# Designing a nanobody against a PqqD family protein

The target is a PqqD family protein from Paenarthrobacter ilicis.

Target sequence: MKQFWYKAPAIAEAPGRGETRVALLNLQGGSPLVLLGSGAVIWDLIDGSKTQADLFHELSALFPGVEPQAMEEHLGNFLGELSRHRLAVAKPAPAASRDAT

Starting nanobody, numbered sequentially along the chain: QVQLQESGGGLVQAGGSLRLSCAASAALSSFNGMGWYRQAPGKERAAAAAAFSDGVTFAADSVKGRFTISRDNAKNTVYLQMNSLKPEDTAVYYCAAIRYRGTITRYWGQGTQVTVSS

This is the structural model for those sequences.
């Protein structure tokens, strides 16, 4: 079953200095996290419609052809970090109703 | 208006070294990442090395271990240290910067020629 990445509910976001930073805090508990660089891009890409593979393709398009395995590992580690801060979660897509067919 | 200015290109013998510089007209923290692309004669422009502003760096397999990207935030400058140069490294090298705000905006320098003679 494919897993799609969602931002957690009730997150406070504030733009950081330099306009490519974002400060995040889960208002229901968690540690604050400041994102920059690739992390800020990944955060902006998370919208409930993308698997990890989809996120990888979008991230790798920034600098095509450089170390795709290392970039994929970086993305996976970063998504785990977001999950540990209770900022993002992977879930399966809602099941389509079979009765509608 | 973002301007990127490369310098440091030139002619070098195989096995030699060069350091390219890219001075940006904006703070490096205003970009999500910066990198170096290169275009050899008759080929498409391809990324050689990249540095995201969170400190993560990547390099193309063909240059890994030989090219090192680094940053000097105080000087708004990104460097490409190129060691153990080979004739196939001959190309025009372009500095690039990216900003991502829902879409990617890329900024390009004018390019600097690197020629590696055998």
């Amino acid at each position: 079953m494919k897993q799609f990445w969602y931002k957690a509910p009730a997150i406070a976001e504030a733009p950081g200095r330099g306009e490519t930073r974002v400060a995040l805090l889960n208002l229901q508990g968690g540690s604050p996290l400041v994102l920059l660089g690739s992390g800020a891009v990944i955060w902006d890409l998370i919208d409930g419609s993308k698997t990890q593979a989809d996120l990888f393709h979008e991230l790798s398009a920034l600098f095509p052809g450089v170390e795709p395995q290392a970039m994929e590992e970086h993305l996976g580690n970063f998504l785990g970090e977001l999950s540990r801060h209770r900022l993002a979660v992977a879930k399966p897509a809602p099941a389509a109703s079979r009765d509608a067919t | 208006q973002v301007q990127l200015q490369e310098s440091g290109g030139g002619l070098v013998q195989a096995g030699g070294s060069l350091r390219l510089s890219c001075a940006a007209s904006a703070a490096l923290s205003s970009f999500n990442g910066m990198g170096w692309y290169r275009q050899a004669p008759g080929k498409e422009r391809a990324a050689a090395a990249a540095a995201f502003s969170d400190g993560v760096t990547f390099a193309a397999d063909s240059v890994k271990g030989r090219f090192t990207i680094s940053r000097d935030n105080a000087k708004n400058t990104v460097y490409l240290q190129m060691n153990s140069l080979k004739p196939e490294d001959t190309a025009v090298y372009y500095c690039a910067a990216i900003r991502y705000r829902g879409t990617i905006t890329r900024y390009w320098g004018q390019g600097t020629q690197v020629t590696v003679s055998s």

All structures here are predicted, and every verdict on binding is computed from them rather than measured.

## The CDR3 loop

What happens if the binder's CDR3 is trimmed by a single carbon, with I98V?

Prediction: The modelled interface improves. Valine keeps the hydrophobic contacts that isoleucine makes with the target's L62 and F63, and the binder's F52 now reaches the target's L59. The smaller side chain may let the surfaces settle closer together. This mutant becomes the baseline.

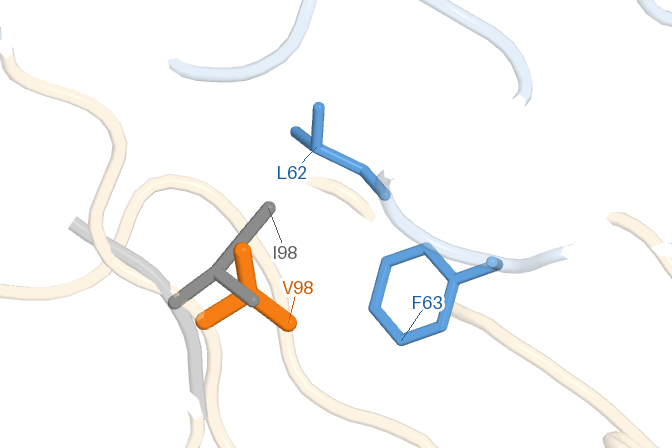
I98V beside the target's L62 and F63, with the old side chain in gray, the new one in orange and target residues in blue. The close-ups each come from a single predicted structure, whose polar contacts are dashed; some don't hold up in repeat predictions, and the text doesn't count them.

How does a negative charge fare further along CDR3, with I104E?

Prediction: The mutation is expected to destabilize the complex. Isoleucine lies against the target's A61 and L62, whereas glutamate retains only L62. Neither target side chain offers a partner for the charge, which may make this a poor trade on its own. The baseline keeps I104.

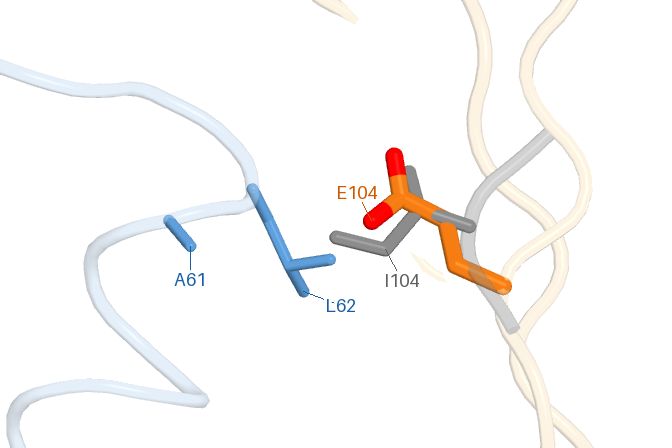
I104E with the target's A61 and L62.

## CDR2 and CDR1

What does a large aromatic ring do in CDR2, with D54W?

Prediction: The modelled interface deteriorates sharply, and no reliable bound arrangement emerges. The binder's D54 nestles against the target's L36, G37 and S38, hydrogen bonding to the S38 side chain and the backbone of S38 and G39. Aspartate is well suited to capping the start of a helix like this one, a job tryptophan cannot do. D54 stays.

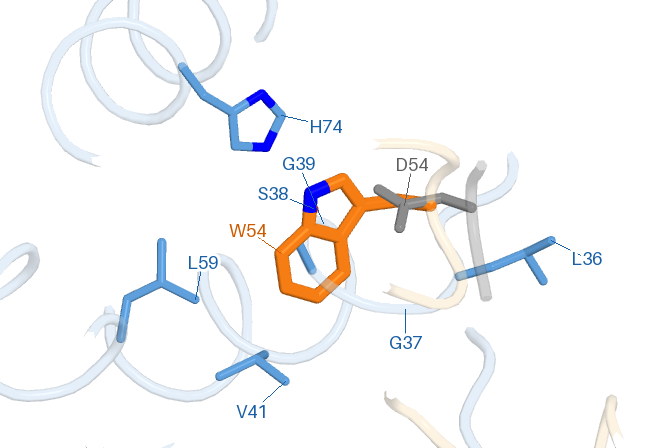
D54W laid onto the baseline's pose, near the target's L36, G37, S38 and G39.

And if one polar residue in CDR1 gives way to a shorter one, with N32S?

Prediction: The modelled interface is about as good as before. Asparagine rests against the target's T20, G37 and V41 and hydrogen bonds to the G37 backbone, while serine only grazes them. The binder's D54 also loses its bond to the target's G39, but the binder's Y37 gains one to the backbone of the target's P64, perhaps compensating. The baseline retains N32.

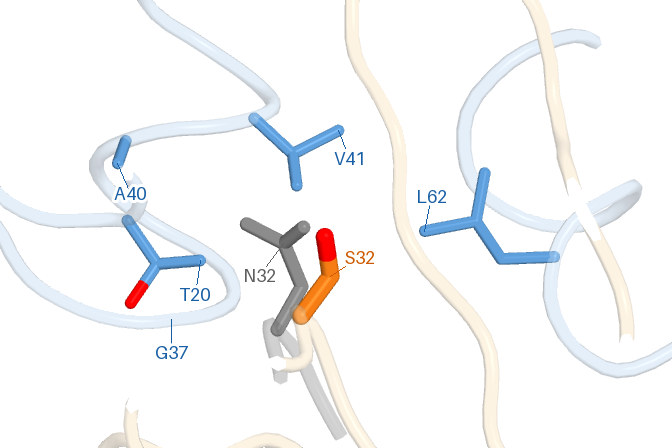
N32S among the target's T20, G37 and V41.

What comes of pairing two hydrophobic mutations, G35F in CDR1 and A59M in CDR2?

Prediction: Together they destabilize the modelled complex. The binder's G35 only brushes the target's F63. Phenylalanine makes fuller contact, but the binder's Y37 and A50 lose their hold on that ring. Meanwhile M59 lacks the backbone hydrogen bond that A59 makes to the target's E67, and the binder's D61 comes near E67's like charge. Either mutation could be responsible, and neither is kept.

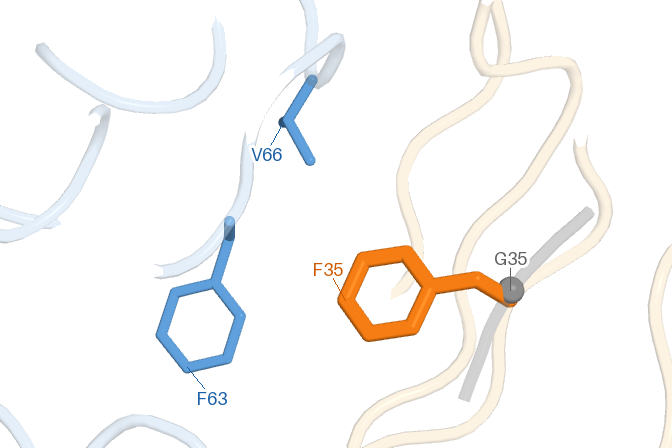
G35F with the target's F63 and V66.

What about a smaller, charged residue at the same CDR1 position, G35D?

Prediction: This is expected to destabilize the complex severely, and the binder cannot be placed with confidence. Where glycine leaves room beside the target's F63, aspartate would probably bury a charge against a nonpolar ring. The mutant is set aside.

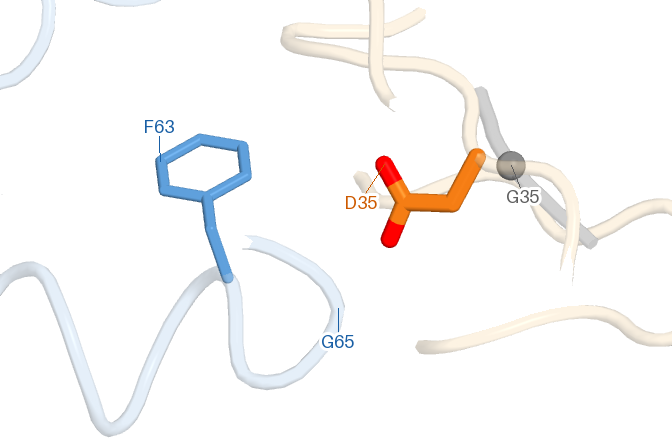
G35D near the target's F63 and G65.

How does tyrosine fare there, with G35Y?

Prediction: The modelled interface deteriorates greatly. Tyrosine meets the target's V66 instead of F63, and the binder's Y37 and A50 again lose F63. New contacts, including a hydrogen bond from the binder's Y100 to the target's D44, do not make up the difference. The empty space above G35 seems to be part of the pocket for F63, so the glycine remains.

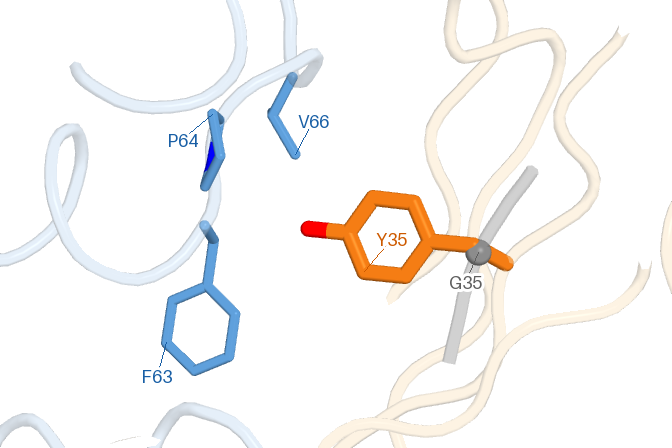
G35Y with the target's F63, P64 and V66.

Suppose two CDR1 glycines change at once, with G33W and G35W?

Prediction: A large destabilization is computed, with no dependable model of the complex. Both glycines lightly touch the target's F63, and two tryptophans plausibly crowd it out. Since other mutations of G35 already fare badly, this says little about position 33 alone. Neither mutation is adopted.

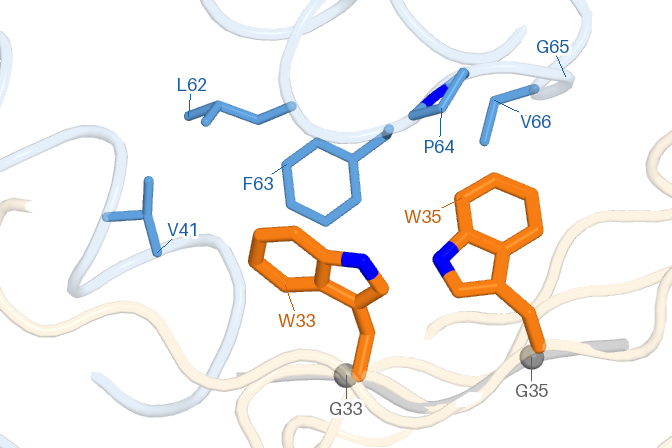
G33W and G35W around the target's L62, F63 and V66.

## CDR3 and the edges of the interface

What follows when CDR3 trades a positive charge for a hydrophobic side chain, with R106L?

Prediction: The modelled interface deteriorates drastically, leaving the binder's position uncertain. Arginine hydrogen bonds to the backbone of the target's A61 and L62, at the end of a helix where carbonyl oxygens tend to be exposed. Leucine has no side-chain donor to offer them, which likely explains the result. R106 stays.

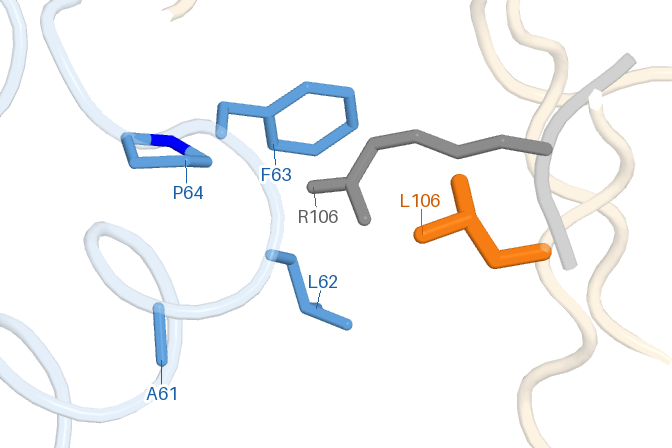
R106L beside the target's A61, L62 and F63.

What if CDR1 gains an aromatic ring while CDR3 gives one up, with S29W and Y100N?

Prediction: The pair is predicted to destabilize the complex. Where the binder's S29 skims the target's E19 and T20, tryptophan reaches R17 and G18 and makes a backbone hydrogen bond to T20. The binder's Y100 covers the target's V41, D44 and L45, whereas asparagine hydrogen bonds to D44 and abandons the other two. Lost hydrophobic cover is a plausible cause, though the two mutations cannot be separated here. Both are dropped.

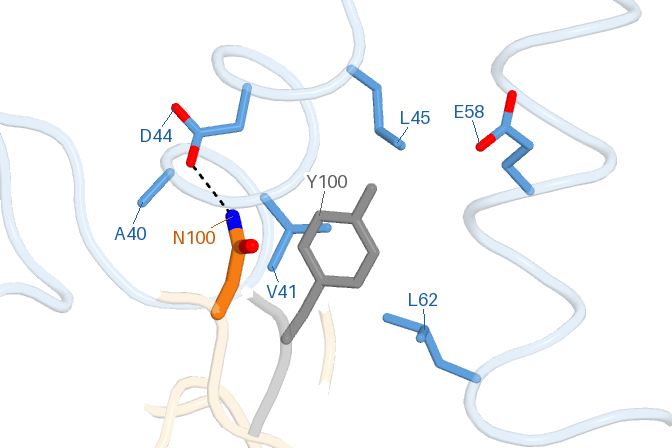
Y100N with the target's V41, D44 and L45.

What difference does one added hydroxyl make in CDR2, with F58Y?

Prediction: The modelled interface deteriorates a great deal. Phenylalanine lies across the target's V66, E67, A70, M71 and H74, and tyrosine keeps all but H74. That small change hardly explains so large an effect. Possibly the hydroxyl lacks room or a hydrogen-bonding partner on this largely nonpolar patch. F58 is retained.

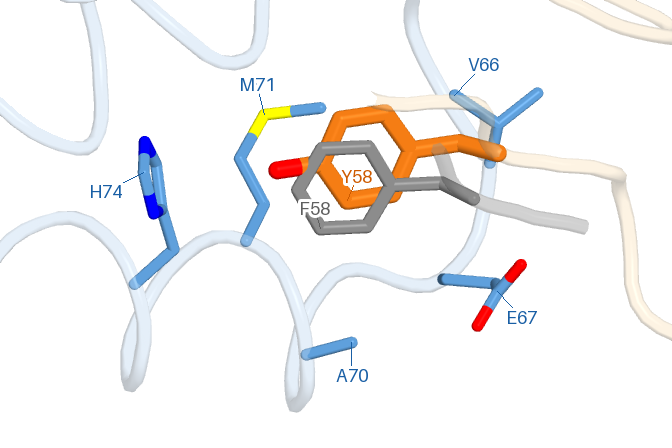
F58Y against the target's V66, E67, A70, M71 and H74.

How does the CDR3 tyrosine compare with a compact hydrophobic residue, in Y100V?

Prediction: The mutant forms a less stable modelled complex. Valine holds the target's V41 and picks up L62, but no longer reaches D44 or L45. The binder's N32 also loses its bond to the target's G37. Both asparagine and valine fall short of L45, suggesting that the span of the ring matters. Y100 stays.

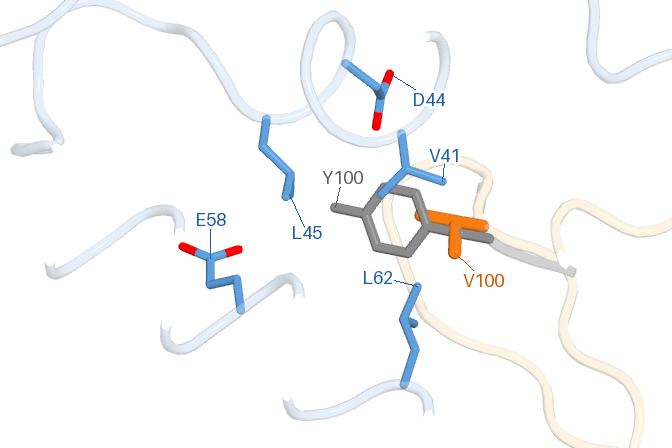
Y100V with the target's V41, D44, L45 and L62.

What happens when I104E is combined with its neighbour T103G in CDR3?

Prediction: The modelled interface improves. The binder's T103 has no consistent target contact, and glycine only just meets the target's D44. E104 again keeps the target's L62 but not A61, and the binder's R106 loses its bond to A61 too. These contacts do not explain the gain.

Because I104E alone does worse on the same baseline, T103G makes the difference, perhaps by letting the loop bend more comfortably. Whether it would help without E104 is untested. Both mutations enter the baseline.

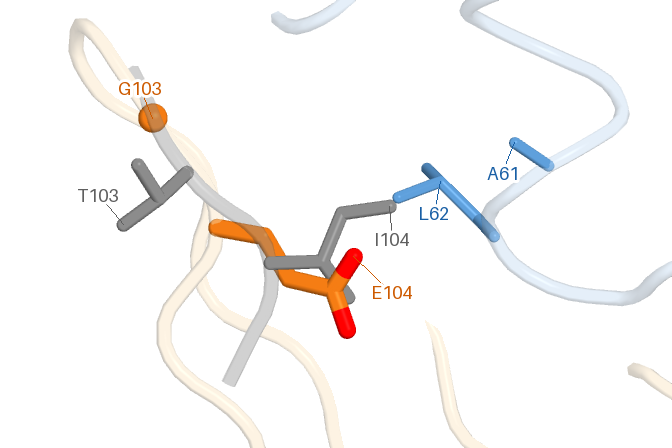
T103G and I104E with the target's A61 and L62.

## Polar contacts and the surroundings of the target's F63

What do S29D in CDR1 and A50Y in CDR2 do together?

Prediction: They are expected to destabilize the complex heavily, and no trustworthy docked structure results. The binder's S29 makes only glancing contact with the target's T20, while its A50 sits against the target's F63. Tyrosine could obstruct that pocket, but the new charge at position 29 may also contribute. The baseline is unchanged.

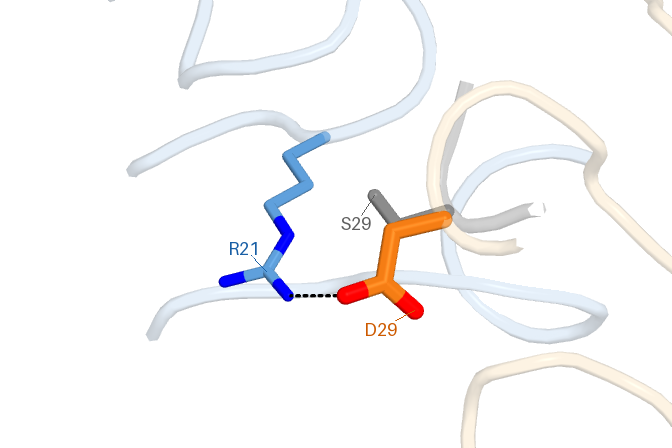
S29D near the target's R21.

And if two CDR3 arginines are replaced, with R99D and R101S?

Prediction: The modelled interface deteriorates so far that the binder has no convincing placement. R99 leans on the target's T20, and R101 hydrogen bonds to the backbone of the target's E19. The mutations shorten both side chains and turn this segment from positive to negative, probably a poor match for the target's acidic E19 and D44. Their separate effects are unknown, and both arginines stay.

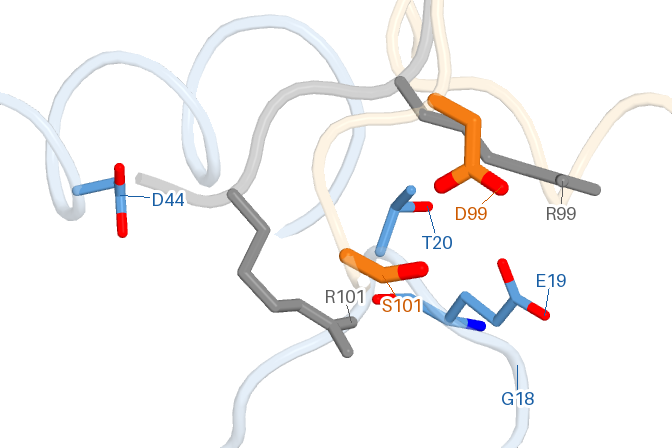
R99D and R101S laid onto the baseline's pose, near the target's E19, T20 and D44.

What if CDR2's aspartate keeps its shape but becomes neutral, with D54N?

Prediction: The computed destabilization is large, again without a credible bound structure. Asparagine swaps one of aspartate's accepting oxygens for a donor group, which would suit the backbone NH groups of the target's S38 and G39 poorly. With tryptophan also faring badly, the site appears to need the carboxylate itself. D54 is kept.

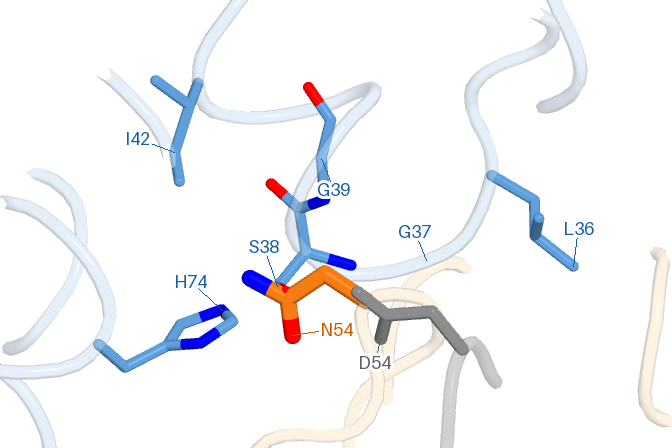
D54N laid onto the baseline's pose, near the target's G37, S38 and G39.

What does a single added methyl group do in CDR1, with G33A?

Prediction: It stabilizes the modelled complex. Glycine scarcely reaches the target's F63, whereas alanine presses against it, although the binder's F52 gives up its own contact with that ring. The methyl probably fills a small gap without crowding the pocket. G33A joins the baseline.

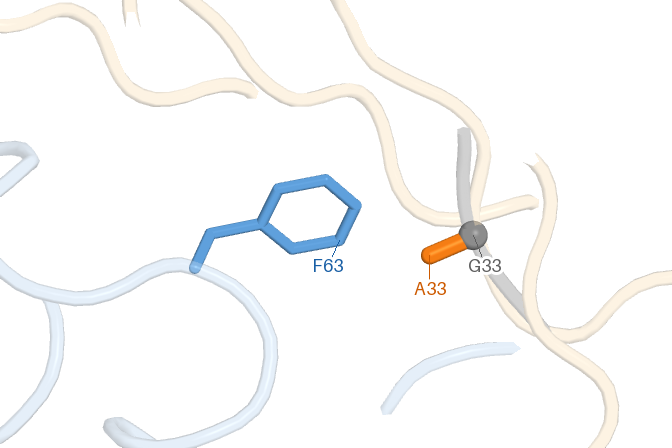
G33A beside the target's F63.

How does CDR1 respond to proline next door, with N32P?

Prediction: The modelled interface deteriorates markedly. Proline still touches the target's T20, G37 and V41 but loses the hydrogen bond to G37. The binder's D54, R101 and G102 also lose bonds to the target's G39, E19 and D44, respectively, though its R106 regains A61. Serine is tolerated without the G37 and G39 bonds, so proline's rigid backbone and the wider disturbance to CDR3 are likelier causes. N32 remains.

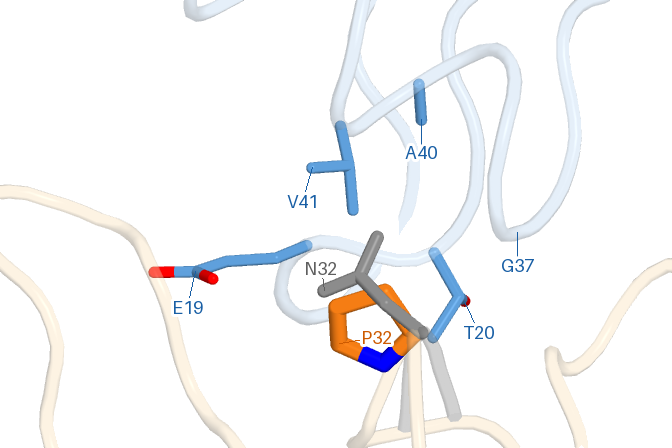
N32P among the target's T20, G37 and V41.

## What the target wants from a binder

The best design carries G33A, I98V, T103G and I104E, and its modelled interface is confidently predicted and far better than the starting one.

Best design: QVQLQESGGGLVQAGGSLRLSCAASAALSSFNAMGWYRQAPGKERAAAAAAFSDGVTFAADSVKGRFTISRDNAKNTVYLQMNSLKPEDTAVYYCAAVRYRGGETRYWGQGTQVTVSS

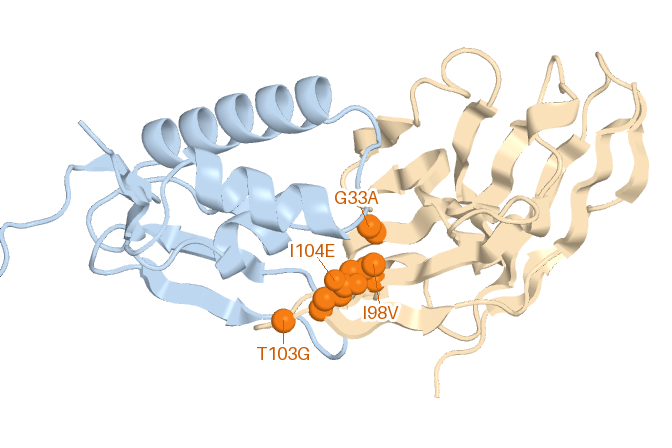
The whole final complex, with the target in pale blue, the binder in pale orange and side chains that differ from the start as orange spheres.

The predictions favor a snug pocket for the target's F63, lined by the binder's A33, Y37, A47, A50 and V98, with glycine at 35 leaving room. On either side, they favor phenylalanine at binder position 58 for the target's V66, A70 and M71, and tyrosine at 100 to span the target's V41 to L45.

Among the binder's polar residues, they favor aspartate at 54 for the target's S38 and G39, arginine at 106 for the backbone of the target's L62, and keeping R99 and R101 near the target's E19 and T20. Binder position 32 accepts asparagine or serine, while glutamate at 104 is favored only alongside glycine at 103.

The changes to avoid in the binder, by these predictions, are bulk or charge at 35, proline at 32, a hydroxyl on the ring at 58, a short side chain at 100, and loss of the carboxylate at 54 or the arginine at 106.